The target is a bacterial DUF2023 domain-containing protein.

Target sequence: MRQSANIFNCNDFQSADMQVLKHHVYEYKKGIRNMVLHTMNSSEKEKAVFFLKKREVVFWISDVSETKINVFFGNQECVEIVKSFHLKSLNELTPEQDFILGIMLGYSREQQYSRYLKKYKNFEKCKNEILSAC

Starting binder sequence: MTKEEKVEELREMARKMFDSGEDDYEELYKRAKKYGFDGPEAFLIAAEGFGNETNKVIIFLAKFIQFLEKEEEQ

Predicted starting complex, target first:
């Protein structure tokens, strides 16, 4: 049920966060990505959940703050993997979890290797031994 | 054995584990340590075993992460 419009009726506007979410879901359904992470305003969590359920998209939502949520959605295996990390915050990822998350989100393999090795402070040794062996 | 031969053996082991469905991550980890590689090196060597096959990398390494978590609990 929609009210008649007046100059301050916010029900007539779709937020930028929801517009971006809908675009990401459209792109995901085309088969380009394994999983998407979309950070959006927590005030629209119920709208996001309704939309994702209606489109039959597997998702998991993590709270970031009082005003922001992380919406993970995509292939069931990827979403289940992220859920298995049991995170309160993305700052709590182990280097291994961070690596596989980046791969699931579609970041380049080389970028993920460099990022991973930097977390272990033995970066120059690992870089020379592992990458040169390839 | 050269370092390059050791790395390739570990990559082949990871591929065989994936193809057969056998999840003996402990044996992979022990073999890597015997060859002088640490945990992070073994993790990356396994990832390289699948090349550009991203879905295989995701599935294999997700299970390897579960193994590593169990090692920390023990």
């Amino acid at each position: 049920m929609r009210q008649s419009a007046n100059i301050f009726n916010c029900n007539d506007f779709q937020s930028a966060d929801m517009q971006v979410l809908k675009h990401h879901v459209y792109e995901y359904k085309k088969g380009i990505r394994n999983m998407v992470l979309h950070t959006m305003n927590s005030s629209e969590k119920e709208k996001a959940v309704f939309f994702l359920k209606k489109r039959e998209v597997v998702f998991w939502i993590s709270d970031v703050s009082e005003t922001k949520i992380n919406v993970f959605f995509g292939n069931q295996e990827c979403v289940e993997i992220v859920k298995s990390f049991h995170l309160k915050s993305l700052n709590e990822l182990t280097p291994e979890q961070d690596f596989i998350l980046g791969i699931m989100l579609g970041y380049s393999r080389e970028q993920q290797y460099s990022r991973y090795l930097k977390k272990y402070k033995n970066f120059e040794k690992c870089k020379n031994e592992i990458l040169s062996a390839c | 054995m050269t370092k390059e031969e050791k790395v390739e053996e570990l990559r082949e082991m990871a591929r065989k584990m994936f193809d057969s469905g056998e999840d003996d991550y402990e044996e992979l980890y022990k073999r890597a340590k015997k060859y002088g590689f640490d945990g992070p090196e073994a993790f990356l060597i396994a990832a390289e075993g699948f090349g550009n096959e991203t879905n295989k990398v995701i599935i294999f390494l997700a299970k390897f992460i579960q193994f590593l978590e169990k090692e920390e609990e023990q």

All structures and binding effects described here are predicted by computation, and none has been measured in the laboratory.

## Trial 1

The combination of L44M, A47M and G51A probably impairs binding severely, and is not kept. In the starting design, Leu44 of binder helix 3 lies against target Phe99, Tyr113, Tyr116 and Leu117, and binder Ala47 also meets Phe99. In the following loop, the backbone of Gly51 hydrogen-bonds to target Arg109. The variant cannot be placed reliably on the target, so its contacts are unknown. Larger side chains at 47 and 51 may crowd a close fit, but no single edit can be blamed.

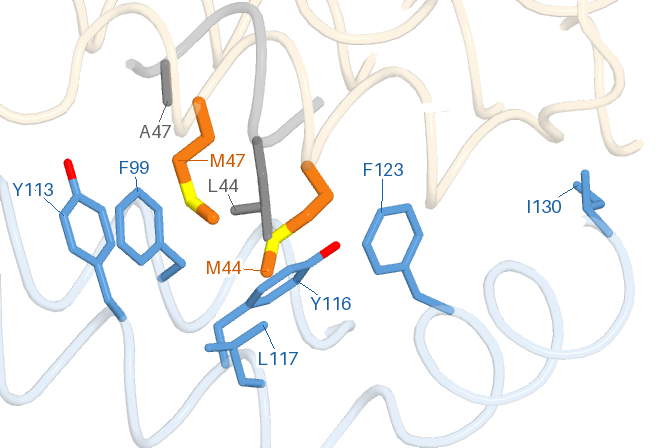
L44M and A47M with target residues including Phe99, Tyr113, Tyr116 and Leu117; in the close-ups, old side chains are gray, new ones orange and target residues blue. The close-ups each come from a single predicted structure, whose polar contacts are dashed; only those that persist from model to model count as bonds in the text.

## Trial 2

Under L44E, the interface is predicted to become much weaker, and the starting design is retained. Binder Leu44 occupies an aromatic and aliphatic patch of the target, and with glutamate there no dependable binding mode emerges. The likely cause is the cost of stripping water from a carboxylate in nonpolar surroundings that offer no compensating charge.

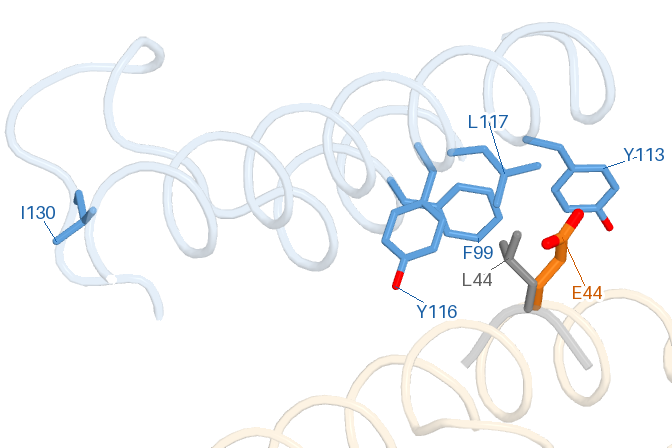
L44E with target Phe99, Tyr113, Tyr116, Leu117 and Ile130.

## Trial 3

Together, E4K, E48Q and I65L are predicted to enhance affinity relative to the starting design, and the variant becomes the best design so far. In binder helix 1, Glu4 only grazes target Ala133, and Lys4 finds no consistent partner. In helix 3, Gln48 gives up the hydrogen bond from Glu48 to target Tyr113, but stays against that ring and also reaches Cys134. In helix 4, Leu65 covers target Glu96, Gln97 and Ile100, as isoleucine does.

Binder Phe43 and Leu61 gain contact with target Ile100, and binder Thr54 gains a hydrogen bond to Arg109, while the bond from binder Glu69 to Gln97 is lost. Closer packing around Ile100 may explain the gain, which cannot be assigned to one edit.

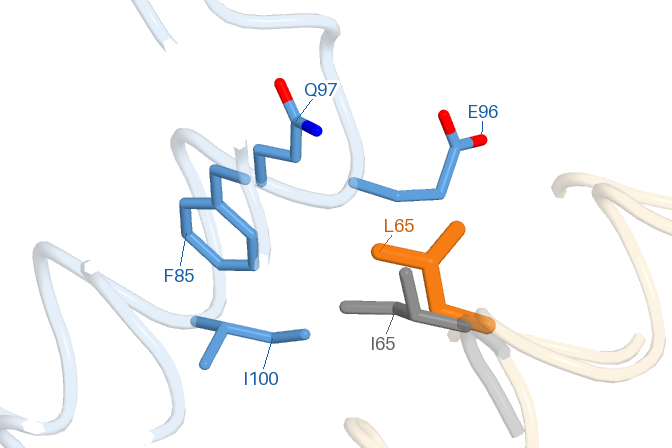
I65L with target Phe85, Glu96, Gln97 and Ile100.

## Trial 4

Probably, adding F43R, I45E and A47E leaves the binder holding the target far less tightly, and the edits are dropped. All lie in binder helix 3, where Phe43 contacts target Glu96, Phe99, Ile100 and Tyr116, Ile45 contacts Ile130, and Ala47 contacts Phe99. The variant has no well-defined position on the target. Charging this largely hydrophobic face plausibly disrupts it, although the separate contributions are unresolved.

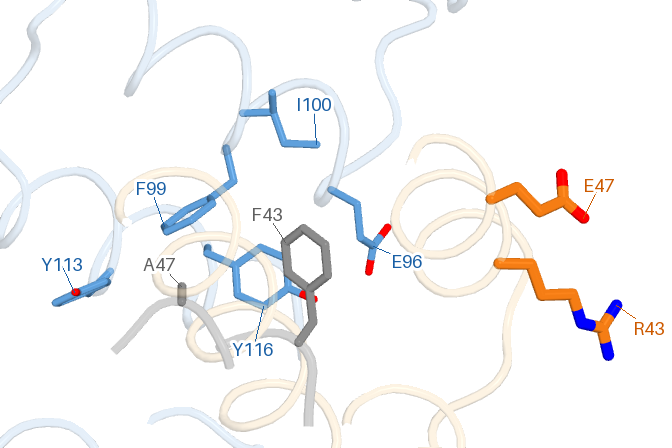
F43R and A47E, laid onto the earlier design's pose, with target Glu96, Phe99, Ile100, Tyr113 and Tyr116.

## Trial 5

In the model, the set F43Y, L44K and E69Y appears highly detrimental to binding, and it is not kept. Binder Phe43 and Leu44 share the surface around target Phe99 and Tyr116, whereas Glu69 in helix 4 merely brushes target Gln97. No trustworthy complex is obtained after the edits. Given the result for L44E, a charge at 44 is a reasonable suspect, but the tyrosines may also contribute.

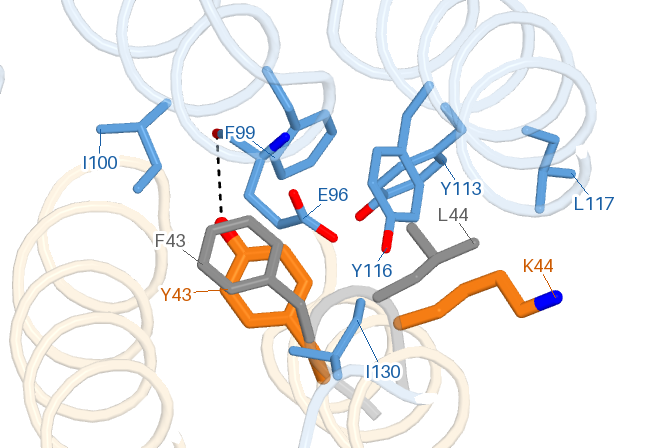
F43Y and L44K with target residues including Glu96, Phe99, Tyr113, Tyr116 and Leu117.

## Trial 6

The modelled interface after F50L is plausibly more stable, and this variant becomes the best design so far. Phe50, in the binder loop after helix 3, has no persistent contact with the target, whereas Leu50 hydrogen-bonds to target Arg109 through its backbone. The smaller side chain may therefore act indirectly, by letting the loop settle differently.

Binder Pro40 and Glu41 now meet target Phe123, and the backbone of binder Ala47 bonds to Tyr113. In exchange, the binder loses the packing of Pro40 against target Tyr116 and of Leu44 against Phe99, along with the bond from Thr54 to Arg109.

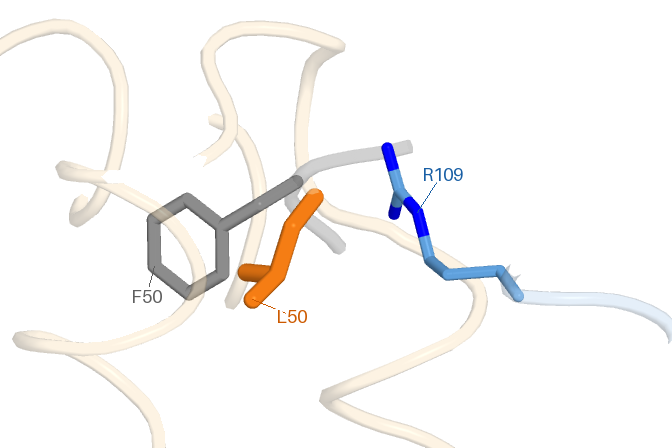
F50L with target Arg109.

## Trial 7

The combination of P40T, A47R and L61H probably impairs binding greatly, and is discarded. Binder Pro40, early in helix 3, rests against target Tyr120 and Phe123 and makes a backbone hydrogen bond to Tyr116. Binder Ala47 touches target Phe99 while its backbone bonds to Arg109 and Tyr113, and Leu61 in helix 4 covers Phe99 and Ile100. The variant's placement is uncertain. Bulky or polar groups may be poorly accommodated around Phe99, but no edit is isolated.

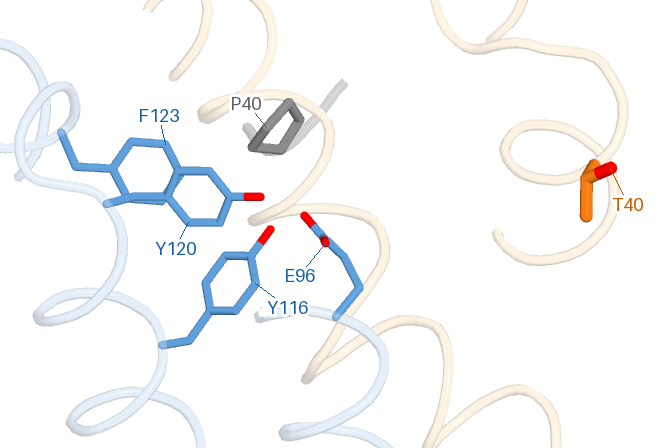
P40T, laid onto the earlier design's pose, with target Glu96, Tyr116, Tyr120 and Phe123.

## Trial 8

Under L65K, the interface is expected to become weaker, so leucine stays. Binder Lys65 lies against the same target residues as Leu65, namely Glu96, Gln97 and Ile100, but gains no salt bridge with Glu96. Elsewhere, binder Asn55 loses a hydrogen bond to target Asn75. The contacts explain little, though a flexible, charged side chain may cover Ile100 less well than leucine does.

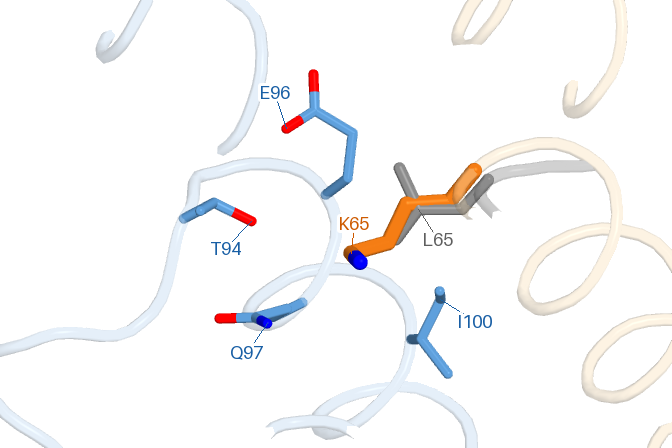
L65K with target Thr94, Glu96, Gln97 and Ile100.

## Trial 9

Compared with the best design so far, K4E, Q48D and G51V together are predicted to reduce affinity sharply, and none is carried forward. In that design, binder Lys4 touches target Cys134, Gln48 lies against Tyr113 and bonds to the backbone of Ile130, and Gly51 bonds to Arg109. The variant does not dock convincingly. Aspartate is shorter than glutamine and lacks its donor group, and valine may disturb a backbone conformation that glycine permits. Either could contribute, as could the charge reversal at 4.

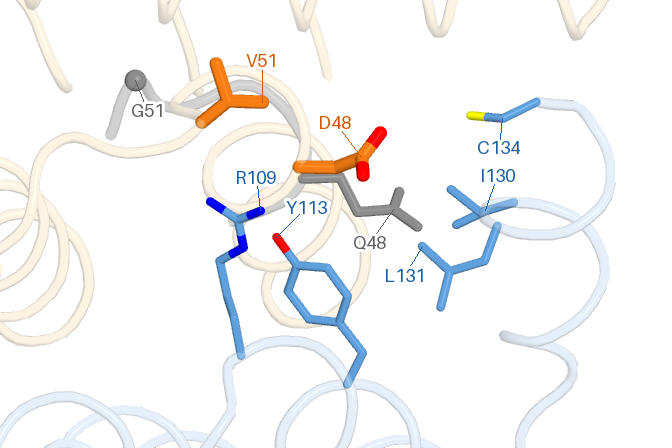
Q48D and G51V with target Arg109, Tyr113, Ile130, Leu131 and Cys134.

## Trial 10

Probably, introducing F37Y, P40A and F43Y leaves the binder attached much less tightly, and the edits are not kept. In the binder loop before helix 3, Tyr37 touches target Lys125 and hydrogen-bonds to Glu129, where Phe37 has no lasting contact. Binder Ala40 keeps the backbone bond to target Tyr116 but loses proline's packing against Tyr120 and Phe123. Binder Tyr43 bonds to the backbone of target Glu96 and stays against Glu96 and Phe99, but leaves Ile100 and Tyr116.

Binder Glu41 trades its contact with target Phe123 for a salt bridge to Lys125, and binder Leu65 loses Ile100. The new polar interactions apparently fail to make up for the lost hydrophobic packing.

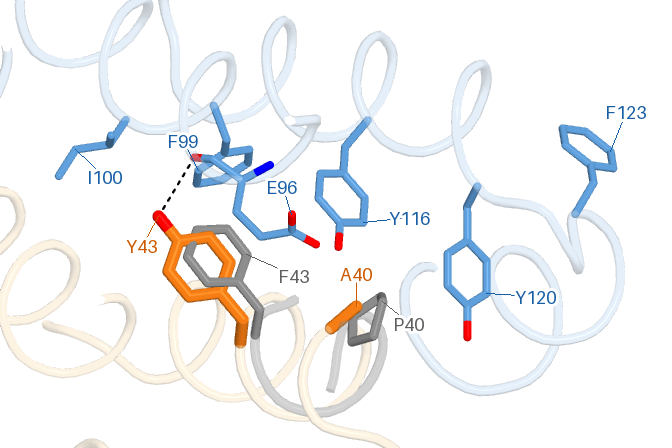
F43Y and P40A with target Glu96, Phe99, Ile100, Tyr116, Tyr120 and Phe123.

## Trial 11

V7I appears inconsequential for predicted binding, and valine is retained. In binder helix 1, Val7 contacts target Ile130, whereas Ile7 contacts the adjacent Glu129. Binder Arg11 also loses its hydrogen bond to the backbone of target Ile130. This part of the interface seems able to absorb a small change in size.

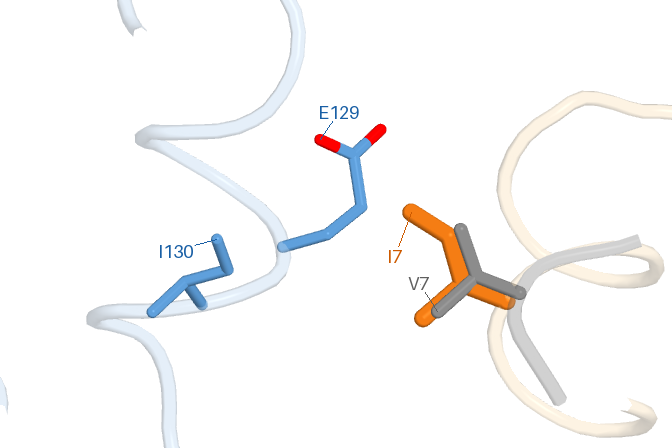
V7I with target Glu129 and Ile130.

## Trial 12

The modelled interface after E8K, N52D and E53D is plausibly as stable as before, and the best design so far is unchanged. Binder Glu8 in helix 1 only skims target Ala133, and Lys8 makes no sustained contact. In the binder loop, Asp52 turns the hydrogen bond from Asn52 to target Arg109 into a salt bridge, while neither residue at 53 engages the target consistently. The added attraction may be offset by the cost of partly dehydrating the charges.

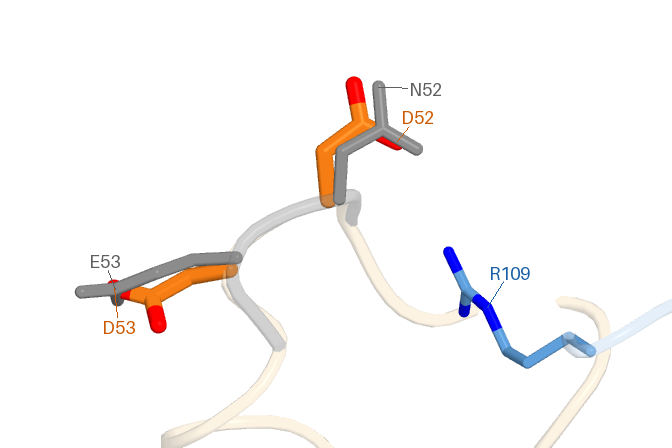
N52D and E53D with target Arg109.

## Trial 13

The combination of K3T, K4E and G51F probably impairs binding substantially, and is dropped. Before the edits, binder Lys3 and Lys4 contact target Glu129 and Cys134, respectively, and the Gly51 backbone bonds to Arg109. Afterwards, no reliable arrangement is found. Removing positive charge near Glu129 may matter, although the starting design docks with Glu4. Alanine, valine and phenylalanine at 51 all accompany the loss of a defined complex, which suggests a need for glycine, but none is tested alone.

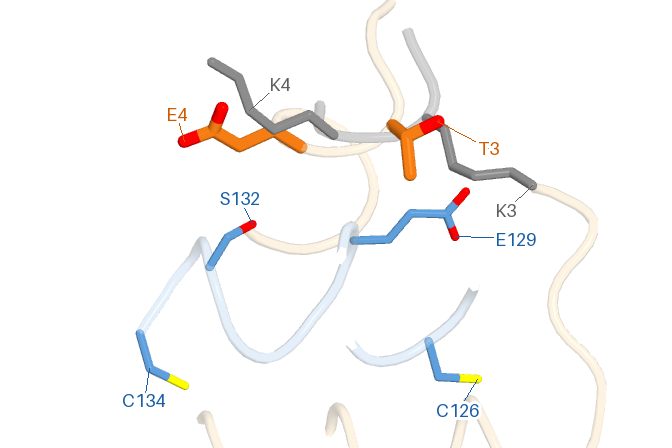
K3T and K4E with target Cys126, Glu129, Ser132 and Cys134.

## Trial 14

Under R11K, the interface is predicted to become neither stronger nor weaker, and the edit is not adopted. Arg11 in binder helix 1 hydrogen-bonds to the backbone of target Ile130 and Ser132, whereas Lys11 has no stable partner. The bond from binder Asn55 to target Asn75 also disappears. These bonds seem to add little, perhaps because water can replace them.

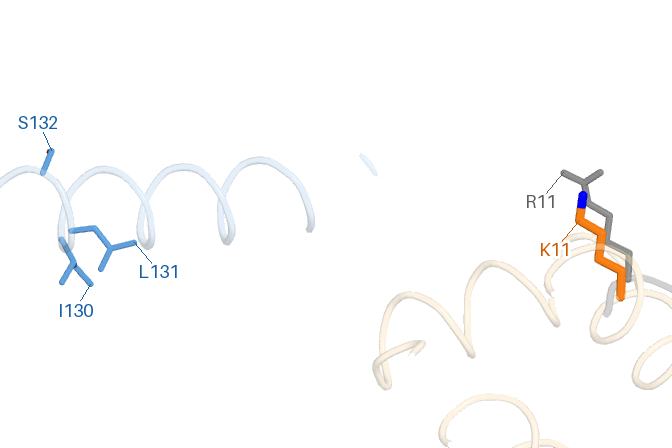
R11K with target Ile130, Leu131 and Ser132.

## Trial 15

Together, R11K, L44F and N55M are predicted to enhance affinity, and the variant becomes the best design so far. Binder Lys11 touches target Ala133 in place of arginine's bonds to the target backbone. Binder Phe44 keeps leucine's contacts with target Tyr113, Tyr116, Leu117 and Ile130, and exchanges Phe123 for Leu131. In binder helix 4, Met55 replaces the hydrogen bond from Asn55 to target Asn75 with packing against Asn34 and Cys78. Binder Pro40 loses contact with target Phe123.

Because R11K alone is predicted to be neutral, the gain probably comes from L44F, N55M or both. An aromatic ring may fill the tyrosine-lined patch better, and methionine offers a nonpolar partner for target Cys78.

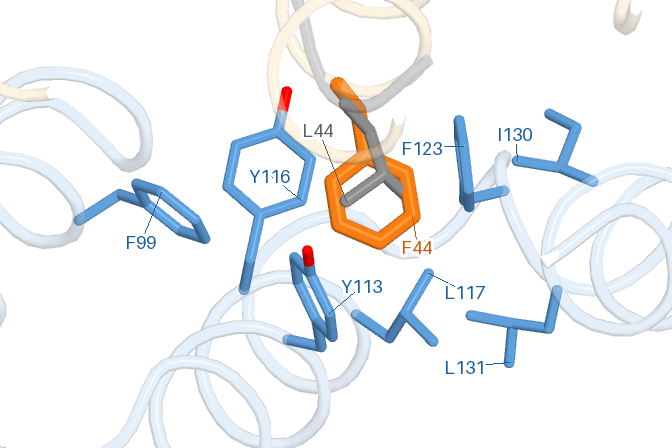
L44F with target residues including Tyr113, Tyr116, Leu117, Ile130 and Leu131.

## Trial 16

Probably, E41D leaves the binder holding the target just as tightly, and glutamate stays. Glu41 in binder helix 3 makes only glancing contact with target Tyr120 and Phe123, whereas the shorter Asp41 hydrogen-bonds to Tyr120. The new bond may do little more than replace interactions with water.

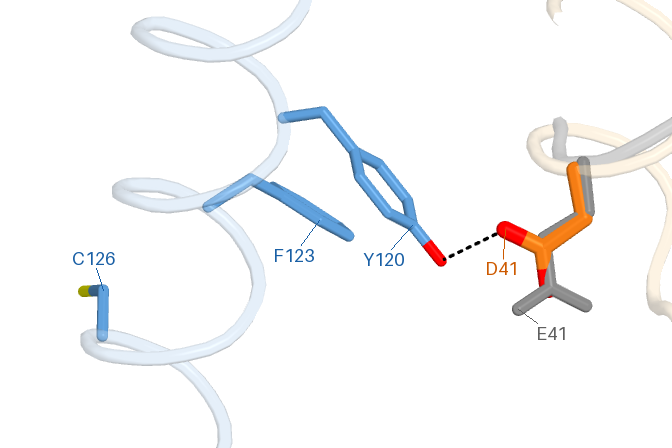
E41D with target Tyr120, Phe123 and Cys126.

## Trial 17

The set F44R, I58V and L65A appears strongly detrimental to predicted binding, and is not kept. Binder Arg44 remains against target Tyr116 and Leu117 but loses Tyr113, Ile130 and Leu131. In binder helix 4, Val58 preserves isoleucine's contacts with target Ile103 and Met104, while Ala65 loses Gln97 and scarcely reaches Glu96 and Ile100. The backbone bond from binder Leu50 to target Arg109 is also lost. Reduced nonpolar coverage at 44 and 65 is a likely explanation, consistent with the other charged replacements at 44, though the effects are not separated.

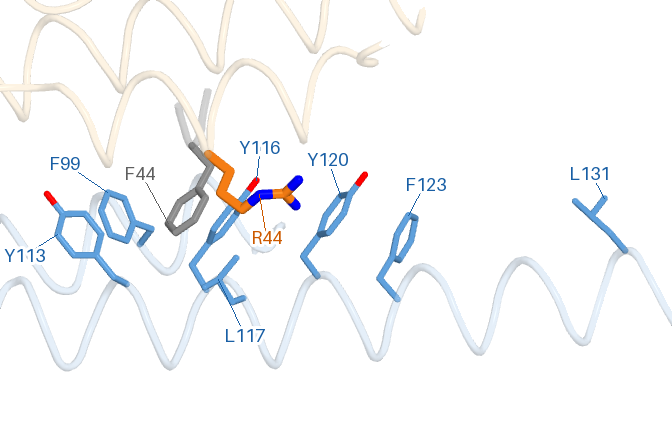
F44R with target residues including Tyr113, Tyr116, Leu117 and Leu131.

## Trial 18

The modelled interface after T54E is plausibly about as stable as before, and threonine is retained. Thr54 in binder helix 4 is only marginally in contact with target Asn34 and Ile103. The longer Glu54 hydrogen-bonds to Asn34 and lies against Ile103, but the cost of restraining a flexible, charged side chain may cancel the benefit.

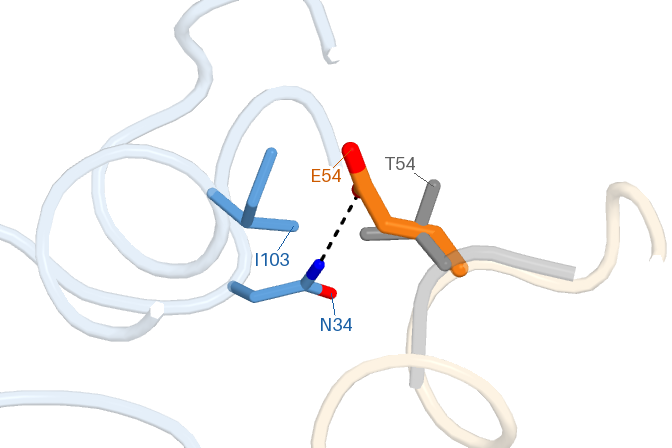
T54E with target Asn34 and Ile103.

## Final design and target preferences

The best design overall is that of trial 15, which carries E4K, R11K, L44F, E48Q, F50L, N55M and I65L. It is predicted to bind far better than the starting design, and its interface is modelled with confidence.

Final binder sequence: MTKKEKVEELKEMARKMFDSGEDDYEELYKRAKKYGFDGPEAFFIAAQGLGNETMKVIIFLAKFLQFLEKEEEQ

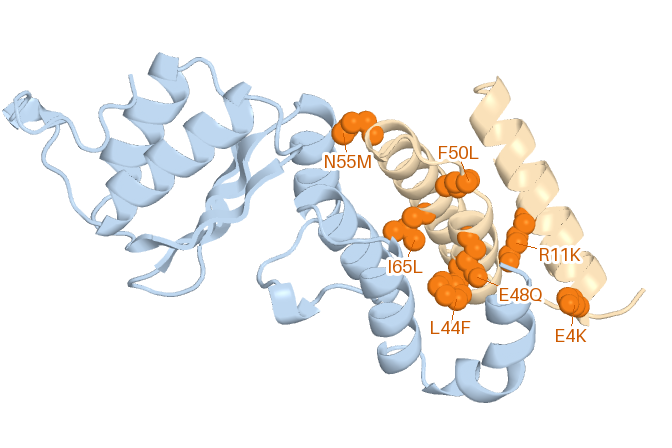
The final complex, with the target in pale blue, the binder in pale orange and side chains that differ from the start as orange spheres.

The predictions favor a hydrophobic face on binder helices 3 and 4. A large nonpolar residue suits position 44, with phenylalanine in the best design, against target Tyr113, Tyr116, Leu117, Ile130 and Leu131. Binder Phe43, Ala47, Leu61 and Leu65 cover the target's Phe99 and Ile100 region, and Pro40 meets Tyr120. Binder Met55, Ile58 and Ala62 extend the packing to target Cys78, Ile103, Met104 and Ile81, and neutral Gln48 lies against Tyr113.

They also favor leucine at binder position 50 and, less certainly, a small residue at 47 and glycine at 51. The backbones of these residues hydrogen-bond to target Arg109.

Binder positions 7, 11, 41 and 52 to 54 tolerate the substitutions tried, and new polar bonds at 41, 52 and 54 bring no predicted gain. The predictions argue against charge at 44 and lysine at 65. On the weaker evidence of combined edits, they also disfavor polar replacements at 43, 45, 47 and 61, and giving up nonpolar packing in return for hydrogen bonds.